An antibody Fv against an NTF2 family protein from Halalkalibacter oceani

A methionine on one of the target's helices marks this site, and the first light-chain loop of the starting Fv reaches in beside it, among nonpolar side chains of the neighbouring strands. The target is a nuclear transport factor 2 family protein from Halalkalibacter oceani, possibly just one domain of it. All structures and outcomes here are computed predictions, and none has been measured.

Target sequence: MTNDETFIREFDQAFTSGNLTWIAEHVVEDIEWTVIGEPALKGKQALLDGISQMMAQPLEEHQLLRVVANQQWAVVEGTMEMEVEQGIRHAFSVCDLYDLEDGKVKALTTYVVDRGEVK

Starting Fv: VH: EVQLVESGGGLVQPGGSLRLSCAASGFLIEDYYMNWVRQAPGKGLEWVSYITYYLDNEYYADSVKGRFTISRDNAKNSLYLQMNSLRAEDTAVYYCARWKVGNFNKNKSKSLDYWGQGTLVTVSS VL: DIVMTQSPLSLPVTPGEPASISCRSSQSLSFMFSLNFLDWYLQKPGQSPQLLIYLASFRDSGVPDRFSGSGSGTDFTLKISRVEAEDVGVYYCMQTLGTATFGQGTRLEIK

A model of the two together, with the target as the first chain:
Amino acid sequence: MTNDETFIREFDQAFTSGNLTWIAEHVVEDIEWTVIGEPALKGKQALLDGISQMMAQPLEEHQLLRVVANQQWAVVEGTMEMEVEQGIRHAFSVCDLYDLEDGKVKALTTYVVDRGEVK
Amino acid sequence: EVQLVESGGGLVQPGGSLRLSCAASGFLIEDYYMNWVRQAPGKGLEWVSYITYYLDNEYYADSVKGRFTISRDNAKNSLYLQMNSLRAEDTAVYYCARWKVGNFNKNKSKSLDYWGQGTLVTVSS
Amino acid sequence: DIVMTQSPLSLPVTPGEPASISCRSSQSLSFMFSLNFLDWYLQKPGQSPQLLIYLASFRDSGVPDRFSGSGSGTDFTLKISRVEAEDVGVYYCMQTLGTATFGQGTRLEIK
């Protein structure tokens, strides 16, 4: 596992656990987070608030599948489950694209595919 | 038992200043997003400000930006609202309220699950 | 700012009958994972507001199951299957996607 890949796995863990202090230290001030199909969140403060909103329900069964990273960019493929309505759980596939600059995240692009209700 | 108790309301002239306090018990405010919400007499609810558990991140409604400052003192487990340049339209009951989500809570919505009883601020000549 | 519009603003109800309150937002409240960032609050006479429903459809702890929330995107509904005397008060929706904003409130009264 490369140093770049290790950083991205640490970032994903901080992101999905809501470790906002760690995230704040590892992103640029003018970071953008774009969830495809939604308006971009611009700036560090907006990002941190957005992470809290994303974590509005527990992320369950979170699993990373593929992680590809170098010093300039990374791609992370993962899966998870979440209760989206009272008593109704869905499975999701997620792909995160990172733009990196000097050991920090400059931009994050997220694709989320709802795979439907889990039995 | 979670409790929030507001204090510091009163009568103040336009242009004046007032500092509201909210004493919290049953939880540590350093672990939660904390809010001020106000309600003018006979009117609906208006969100005013919040401060994140990630230190120094403060958000304000446009109507109070530059005039109000939210802060907390973790040692006293208390939340504050410094209100400057007060206007008649700031007359309201001010509520302290907690986000449902904190540092160690898996449920991370920005829902206001505990509210204080409120403190009345009257801005009048 | 996201504008929240409630209807009706006044809702007289006979005890035991159902009630329905609508909330519409000026833009979609959906964000990631199909979650809708919309809460419902009840302010009983002389009391502080209390949380009823969060994320459009989840009941807060201790809220009776006669309360249910539904909707997505821009249109949301709070339903009370059988209104009880203790349900009187003002109901507010609140968006939690951006800087929080409340609807105007719906006053529910026993007629």
């Amino acid at each position: 596992m490369t140093n770049d890949e290790t950083f991205i796995r640490e970032f994903d863990q901080a992101f999905t656990s809501g470790n906002l202090t760690w995230i704040a230290e590892h992103v640029v001030e003018d970071i953008e987070w774009t969830v495809i199909g939604e308006p971009a969140l611009k700036g560090k403060q907006a990002l941190l608030d957005g992470i809290s909103q994303m974590m509005a329900q527990p992320l369950e069964e979170h699993q990373l599948l593929r992680v590809v990273a170098n010093q300039q960019w990374a791609v992370v493929e993962g899966t998870m489950e979440m209760e989206v309505e009272q008593g109704i759980r869905h499975a999701f596939s997620v792909c995160d694209l990172y733009d990196l600059e000097d050991g920090k995240v400059k931009a994050l692009t997220t694709y989320v595919v709802d795979r439907g209700e889990v039995k | 038992e979670v409790q929030l108790v507001e204090s510091g309301g009163g009568l103040v002239q336009p242009g004046g200043s007032l500092r509201l306090s909210c004493a919290a018990s049953g939880f540590l405010i350093e672990d939660y997003y904390m809010n001020w919400v106000r309600q003018a007499p006979g009117k609906g609810l208006e969100w005013v400000s919040y401060i994140t558990y990630y230190l120094d991140n403060e958000y304000y409604a446009d109507s109070v930006k530059g005039r109000f400052t939210i802060s907390r003192d973790n040692a006293k487990n208390s939340l504050y609202l410094q209100m400057n340049s007060l206007r008649a339209e700031d007359t309201a009951v001010y509520y302290c309220a907690r986000w449902k989500v904190g540092n160690f809570n898996k449920n991370k919505s920005k829902s206001l699950d505990y509210w204080g009883q409120g403190t009345l601020v009257t801005v009048s000549s | 700012d996201i504008v929240m519009t409630q209807s009706p603003l006044s809702l007289p109800v006979t005890p035991g009958e159902p009630a329905s309150i609508s909330c519409r937002s000026s833009q979609s409240l959906s964000f990631m994972f199909s979650l809708n960032f919309l809460d419902w609050y009840l302010q009983k006479p002389g009391q502080s507001p209390q949380l009823l429903i969060y994320l459009a459809s989840f009941r807060d702890s201790g809220v009776p199951d006669r309360f249910s929330g539904s909707g997505s995107g821009t249109d949301f509904t709070l339903k009370i299957s059988r209104v009880e005397a203790e349900d009187v008060g003002v109901y507010y929706c609140m968006q939690t996607l951006g800087t929080a904003t409340f609807g105007q409130g719906t006053r529910l009264e026993i007629k």

Binder residues carry H: for the heavy chain or L: for the light chain, while unprefixed residues belong to the target. Numbering runs sequentially along each chain. Each candidate is made from, and compared with, the best design so far.

Candidate 1. H:Tyr53Leu/L:Tyr54Gln replaces a CDR-H2 tyrosine resting against Leu20 and a framework tyrosine that grazes Gln57. Predicted binding is about the same, and the starting design stays. Neither new side chain holds a contact, but H:Thr52 reaches Gln45 and H:Leu55 reaches Lys44 and Leu48, so CDR-H2 may compensate by settling differently.

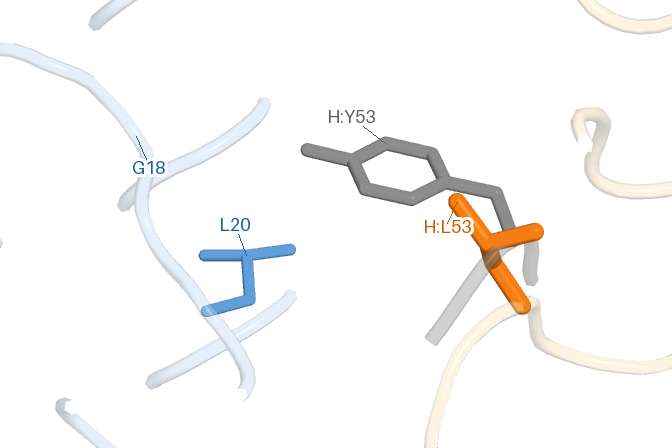
H:Tyr53Leu near Gly18 and Leu20, with the old side chain gray, the new one orange and target residues blue. Here and below, any dashes link polar atoms that lie close in one sampled model; some don't hold up in repeat predictions, and the text doesn't count them.

Candidate 2. H:Tyr50Arg changes a CDR-H2 residue that hydrogen-bonds to Asp49. The candidate is predicted to bind more tightly and becomes the best design so far. A salt bridge would be the obvious explanation, yet the arginine makes no steady contact with the target. Elsewhere H:Phe104 picks up Met55, while H:Lys110 leaves Gln53. A positive charge near Asp49 could help at a distance, but the contacts do not explain the gain.

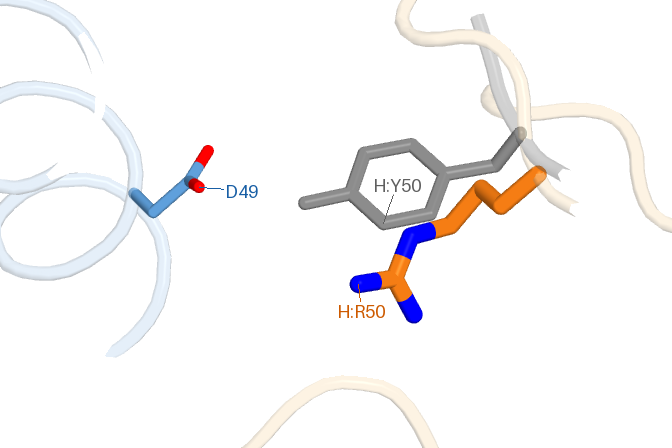
H:Tyr50Arg, shown with Asp49.

Candidate 3. L:Phe58Leu alters a CDR-L2 ring lying across Gln57 and the stretch from Glu83 to Gln86. This one is predicted to bind more weakly and is set aside. Leucine keeps Gln57, Glu85 and Gln86 but misses Glu83 and Val84, and L:Ser57 loses its hydrogen bond to the Gln86 backbone. Being nonpolar is apparently not enough, since a broad, flat ring covers more of this strand.

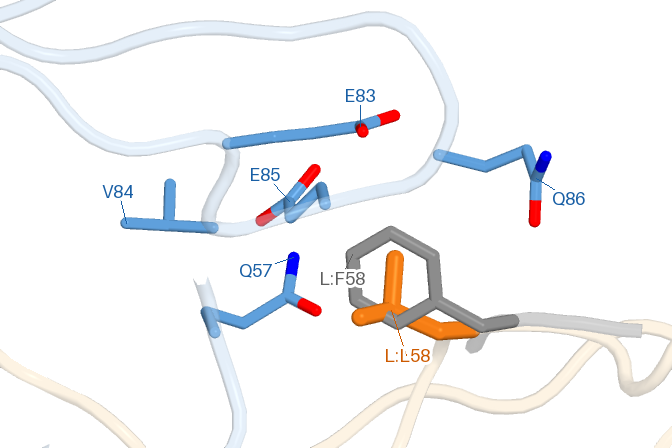
L:Phe58Leu with Gln57 and the Glu83 to Gln86 stretch.

Candidate 4. In H:Tyr59Val/H:Lys106Phe, the CDR-H2 tyrosine lies against Gln45 and Asp49 and hydrogen-bonds to both, whereas the CDR-H3 lysine only brushes Pro58. The pair is predicted to bind more weakly, so it is dropped. Neither replacement keeps a contact. Valine has neither the reach nor the hydroxyl to serve this polar helix face, which is the likelier cause, although the substitutions are not tested separately.

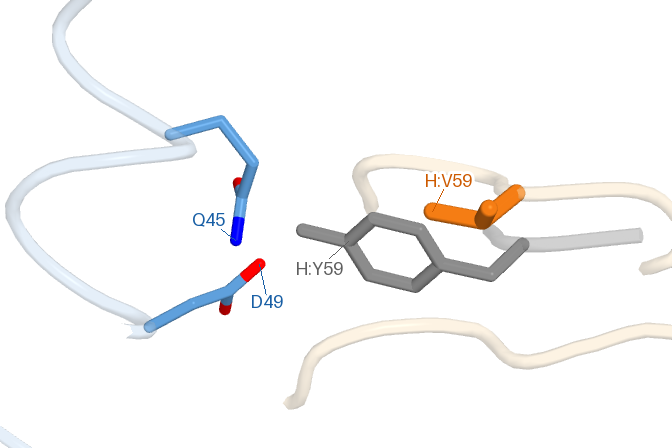
H:Tyr59Val beside Gln45 and Asp49.

Candidate 5. L:Met32Asp/L:Ser57Lys changes a CDR-L1 methionine nestled among Trp33, Val35, Met54 and Val112, along with the CDR-L2 serine bonded to the Gln86 backbone. The model has this candidate binding far more weakly, and it goes no further. Aspartate stays by Trp33, Val35 and Met54, the lysine hardly reaches Gln86, and L:Ser34 loses its hydrogen bond to Asp114. Taking a carboxylate out of water into such greasy surroundings is probably costly, though the lysine may share the blame.

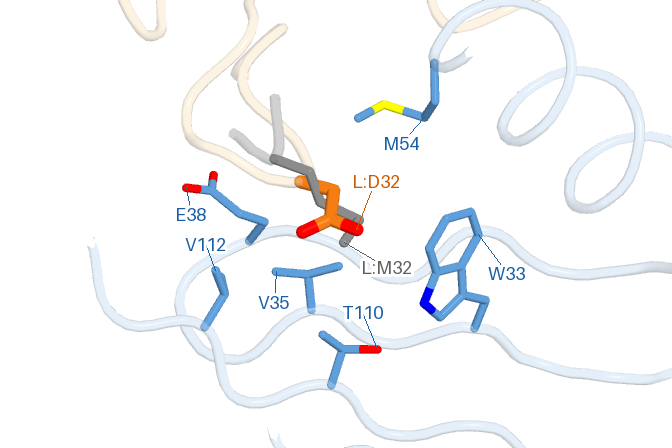
L:Met32Asp among Trp33, Val35, Glu38, Met54, Thr110 and Val112.

Candidate 6. L:Phe33Gly/L:Leu97Tyr involves the CDR-L1 ring that sits in a pocket of Met54, Met80, Met82, Phe92 and Val112, and a CDR-L3 leucine whose backbone bonds to Gln53. It is predicted to bind far more weakly and is not kept. Glycine merely skims Glu38, and the tyrosine makes only glancing contact with Glu38, Pro39 and Gln53. Neighbouring L:Met32 also loses Trp33. Emptying the pocket plausibly unseats the loop, with the lost CDR-L3 bond perhaps adding to the cost.

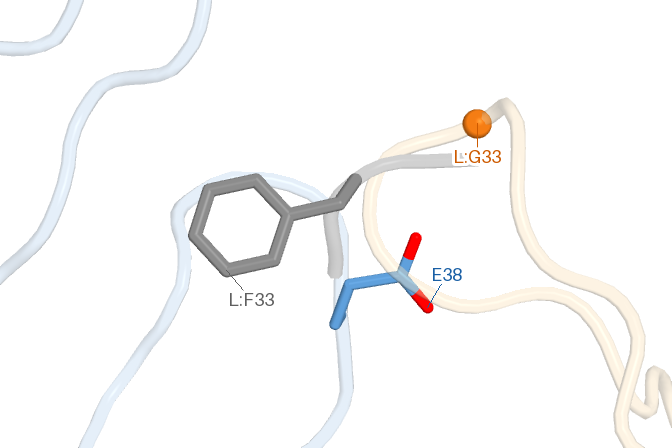
L:Phe33Gly near Glu38, with the old binder laid onto the new pose.

Candidate 7. H:Phe104Val/L:Phe58Asn returns to the CDR-L2 ring on Gln57 and Glu83 to Gln86. It also replaces a CDR-H3 phenylalanine modelled against Phe15, Thr16, Met55, Leu59 and Met82, with a backbone hydrogen bond to Leu59. Predicted binding is far weaker, and both substitutions are discarded. Valine finds no lasting partner, asparagine scarcely meets the target, and both L:Ser57 and L:Arg59 lose their bonds to Gln86. As in candidate 3, the ring at L:58 seems to support its neighbours, but this pair cannot apportion the loss.

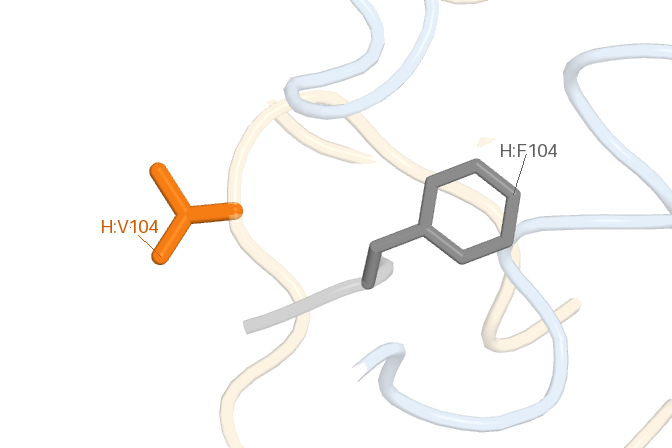
H:Phe104Val, with the old binder laid onto the new pose and no target residue close enough to draw.

Candidate 8. H:Asn107Met/L:Phe33Asp combines a CDR-H3 position at the fringe of Ala56 and Pro58 with the ring in the Met54 and Phe92 pocket. The candidate is predicted to bind far more weakly and is left behind. The model cannot place it on the target with confidence, so there are no new contacts to read. A charge in the nonpolar pocket is the natural suspect, in keeping with candidate 6, although the methionine's part is unknown.

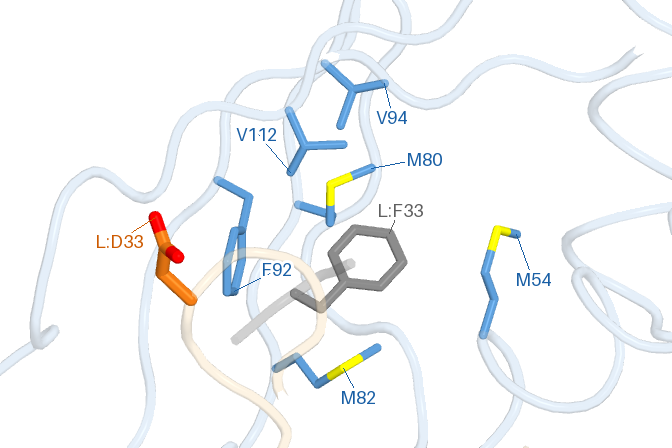
L:Phe33Asp, with the variant laid onto the earlier design's pose, among Met54, Met80, Met82, Phe92, Val94 and Val112.

Candidate 9. H:Phe104Leu changes on its own the CDR-H3 ring that touches Phe15, Thr16, Met55, Leu59 and Met82. Predicted binding is essentially unchanged, and the phenylalanine stays. Leucine gives up those partners and only grazes Ser17, Gly18 and Asn19. The ring's extensive contacts therefore seem to be worth little, which points toward L:Phe58Asn as the main cost in candidate 7, though valine is never tried alone.

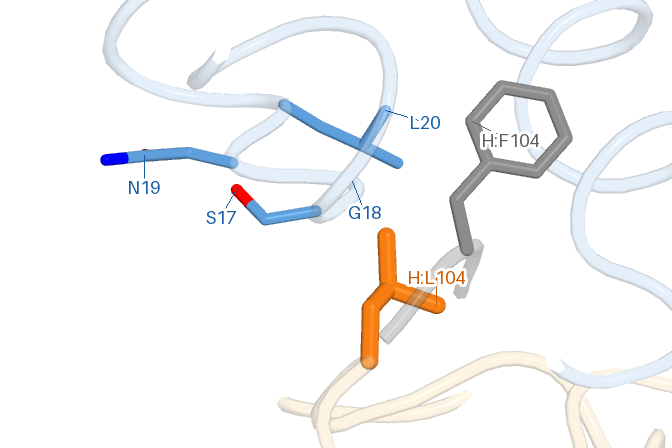
H:Phe104Leu near Ser17, Gly18, Asn19 and Leu20, with the old binder laid onto the new pose.

Candidate 10. L:Ser34Asn/L:Phe37Asp alters a CDR-L1 serine that touches Phe92 and hydrogen-bonds to Asp114, plus a ring in the same loop that leans on Gln53. This design is predicted to bind more weakly and is not carried forward. Aspartate does form a hydrogen bond to Gln53, but asparagine retains only a faint contact with Asp114. The new bond evidently does not repay the losses. Asparagine may fit poorly where serine sits, or the ring may be missed.

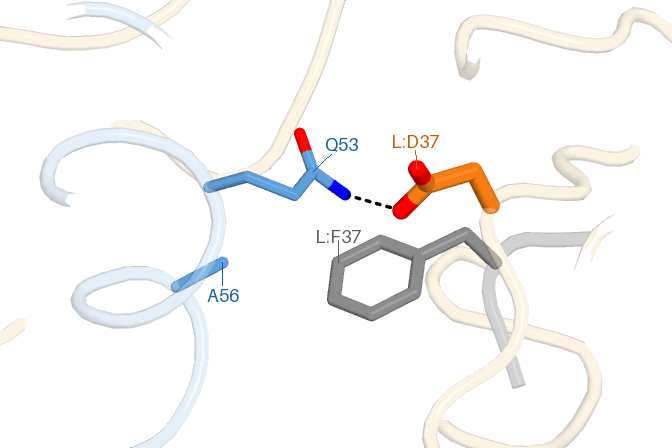
L:Phe37Asp with Gln53 and Ala56.

Candidate 11. L:Gly98Asn adds a side chain in CDR-L3, where glycine just brushes Gln53. The prediction shows no real change in binding, and glycine is retained. Asparagine makes no consistent contact, so this position probably lies outside the working interface.

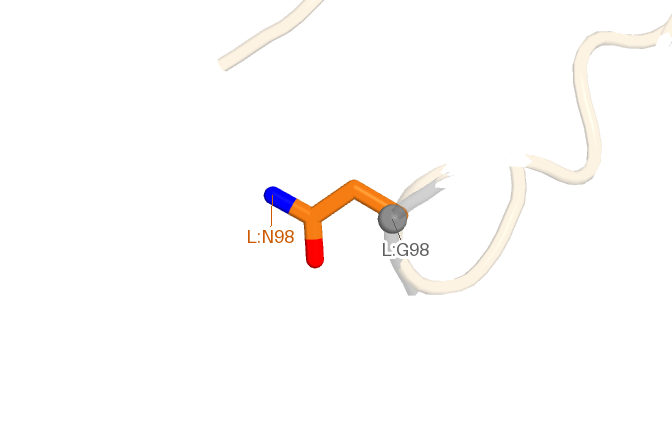
L:Gly98Asn, with no target residue near enough to draw.

Candidate 12. H:Asn57Tyr/L:Ser57Gln replaces the CDR-H2 asparagine against Gln45 and the CDR-L2 serine bonded to the Gln86 backbone. It is predicted to bind about as tightly, leaving the best design so far in place. Tyrosine still rests on Gln45, while glutamine bonds to the Val84 backbone and lies along Glu85. Trading one backbone partner for another looks like an even exchange.

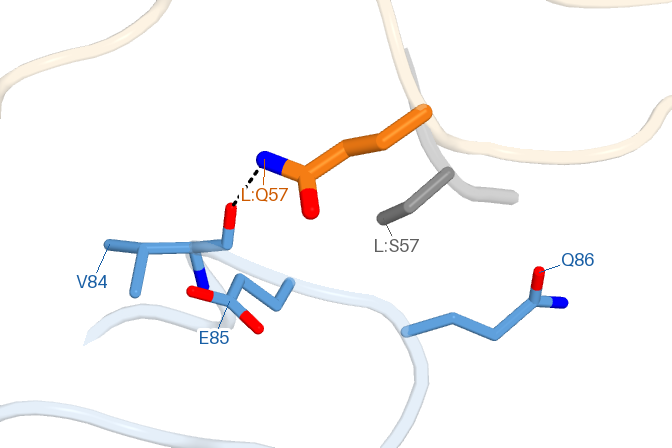
L:Ser57Gln alongside Val84, Glu85 and Gln86.

Candidate 13. L:Phe31Trp/L:Phe33Tyr changes the CDR-L1 ring touching Val35, Glu38 and Gln53 together with the ring in the Met54 and Phe92 pocket. The pair is predicted to bind more tightly and becomes the best design so far. Tryptophan spans Trp33, Glu38, Leu41, Gly50, Gln53 and Met54, while tyrosine keeps the pocket contacts and adds Leu59. H:Lys100 also engages Ser52 and Gln53. Larger aromatics probably fill the space between helix and strands more completely, but neither can be credited alone.

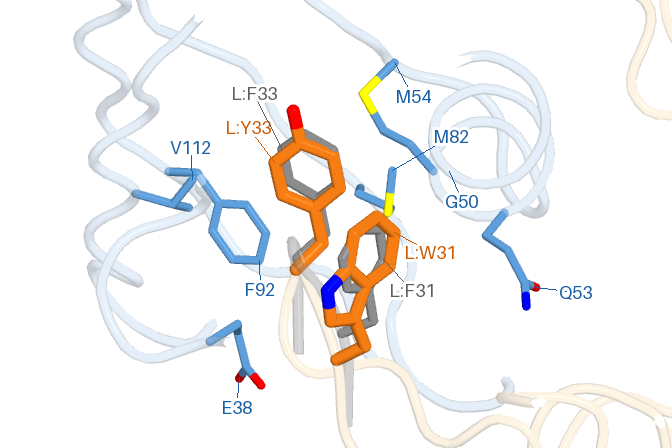
L:Phe31Trp and L:Phe33Tyr with Glu38, Gly50, Gln53, Met54, Met82, Phe92 and Val112.

Candidate 14. H:Asn57Thr/L:Met32Ile revisits the asparagine on Gln45 and the methionine among Trp33, Val35, Met54 and Val112. Tighter binding is predicted, and both substitutions are kept. Threonine holds its place on Gln45 and adds a hydrogen bond to it, and H:Tyr53 gains Thr21. Isoleucine touches only Trp33 and Met54 but, unlike the earlier aspartate, stays nonpolar. The gain could come from the new bond, from a less flexible side chain at L:32, or from both.

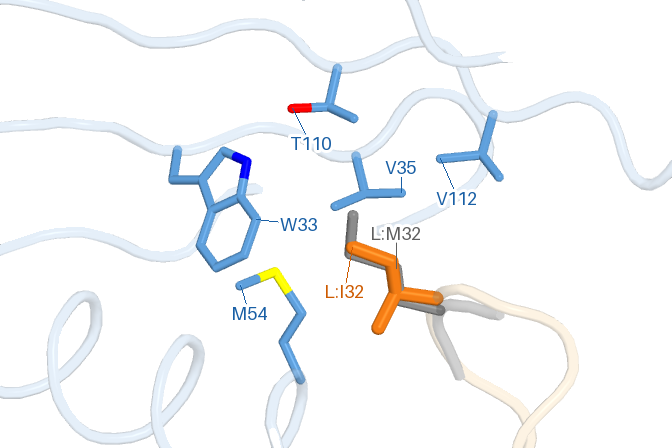
L:Met32Ile among Trp33, Val35, Met54, Thr110 and Val112.

Candidate 14 is the best design overall, carrying H:Tyr50Arg/H:Asn57Thr/L:Phe31Trp/L:Met32Ile/L:Phe33Tyr. It is predicted to bind far more tightly than the starting Fv, with a confidently modelled interface.

Final Fv: VH: EVQLVESGGGLVQPGGSLRLSCAASGFLIEDYYMNWVRQAPGKGLEWVSRITYYLDTEYYADSVKGRFTISRDNAKNSLYLQMNSLRAEDTAVYYCARWKVGNFNKNKSKSLDYWGQGTLVTVSS VL: DIVMTQSPLSLPVTPGEPASISCRSSQSLSWIYSLNFLDWYLQKPGQSPQLLIYLASFRDSGVPDRFSGSGSGTDFTLKISRVEAEDVGVYYCMQTLGTATFGQGTRLEIK

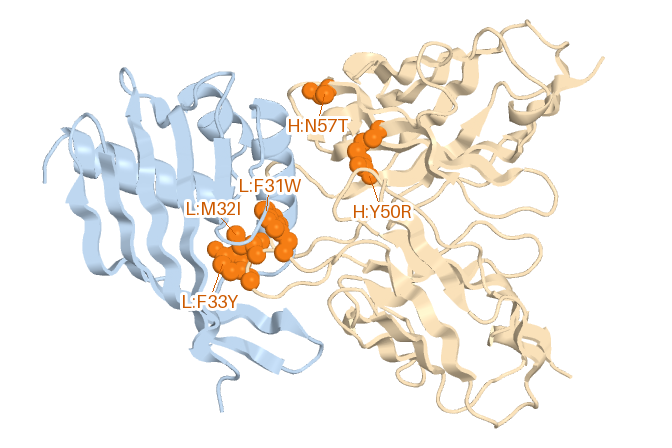
The whole final complex, with the target pale blue, the binder pale orange and side chains that differ from the start as orange spheres.

The predictions favor a binder that fills the nonpolar hollow around Met54 with CDR-L1. That means a large aromatic at L:31, an uncharged hydrophobic residue at L:32 against Trp33, and an aromatic at L:33 reaching Met80, Met82, Phe92 and Val112. At the rim they favor serine at L:34 for Asp114 and a ring at L:37 over Gln53. CDR-L2 does best with phenylalanine at L:58 across Glu83 to Gln86, beside a neutral hydrogen-bond donor at L:57.

On the polar helix face of Gln45 and Asp49, the favored partners are tyrosine at H:59 and threonine at H:57, with arginine at H:50 helping for reasons the contacts leave unclear. H:53, H:104 and L:98 appear more forgiving. The predictions argue against acidic residues at L:32 or L:33, an empty pocket at L:33, and smaller side chains at L:58 or H:59, though of these only the cost at L:58 is shown by a single substitution.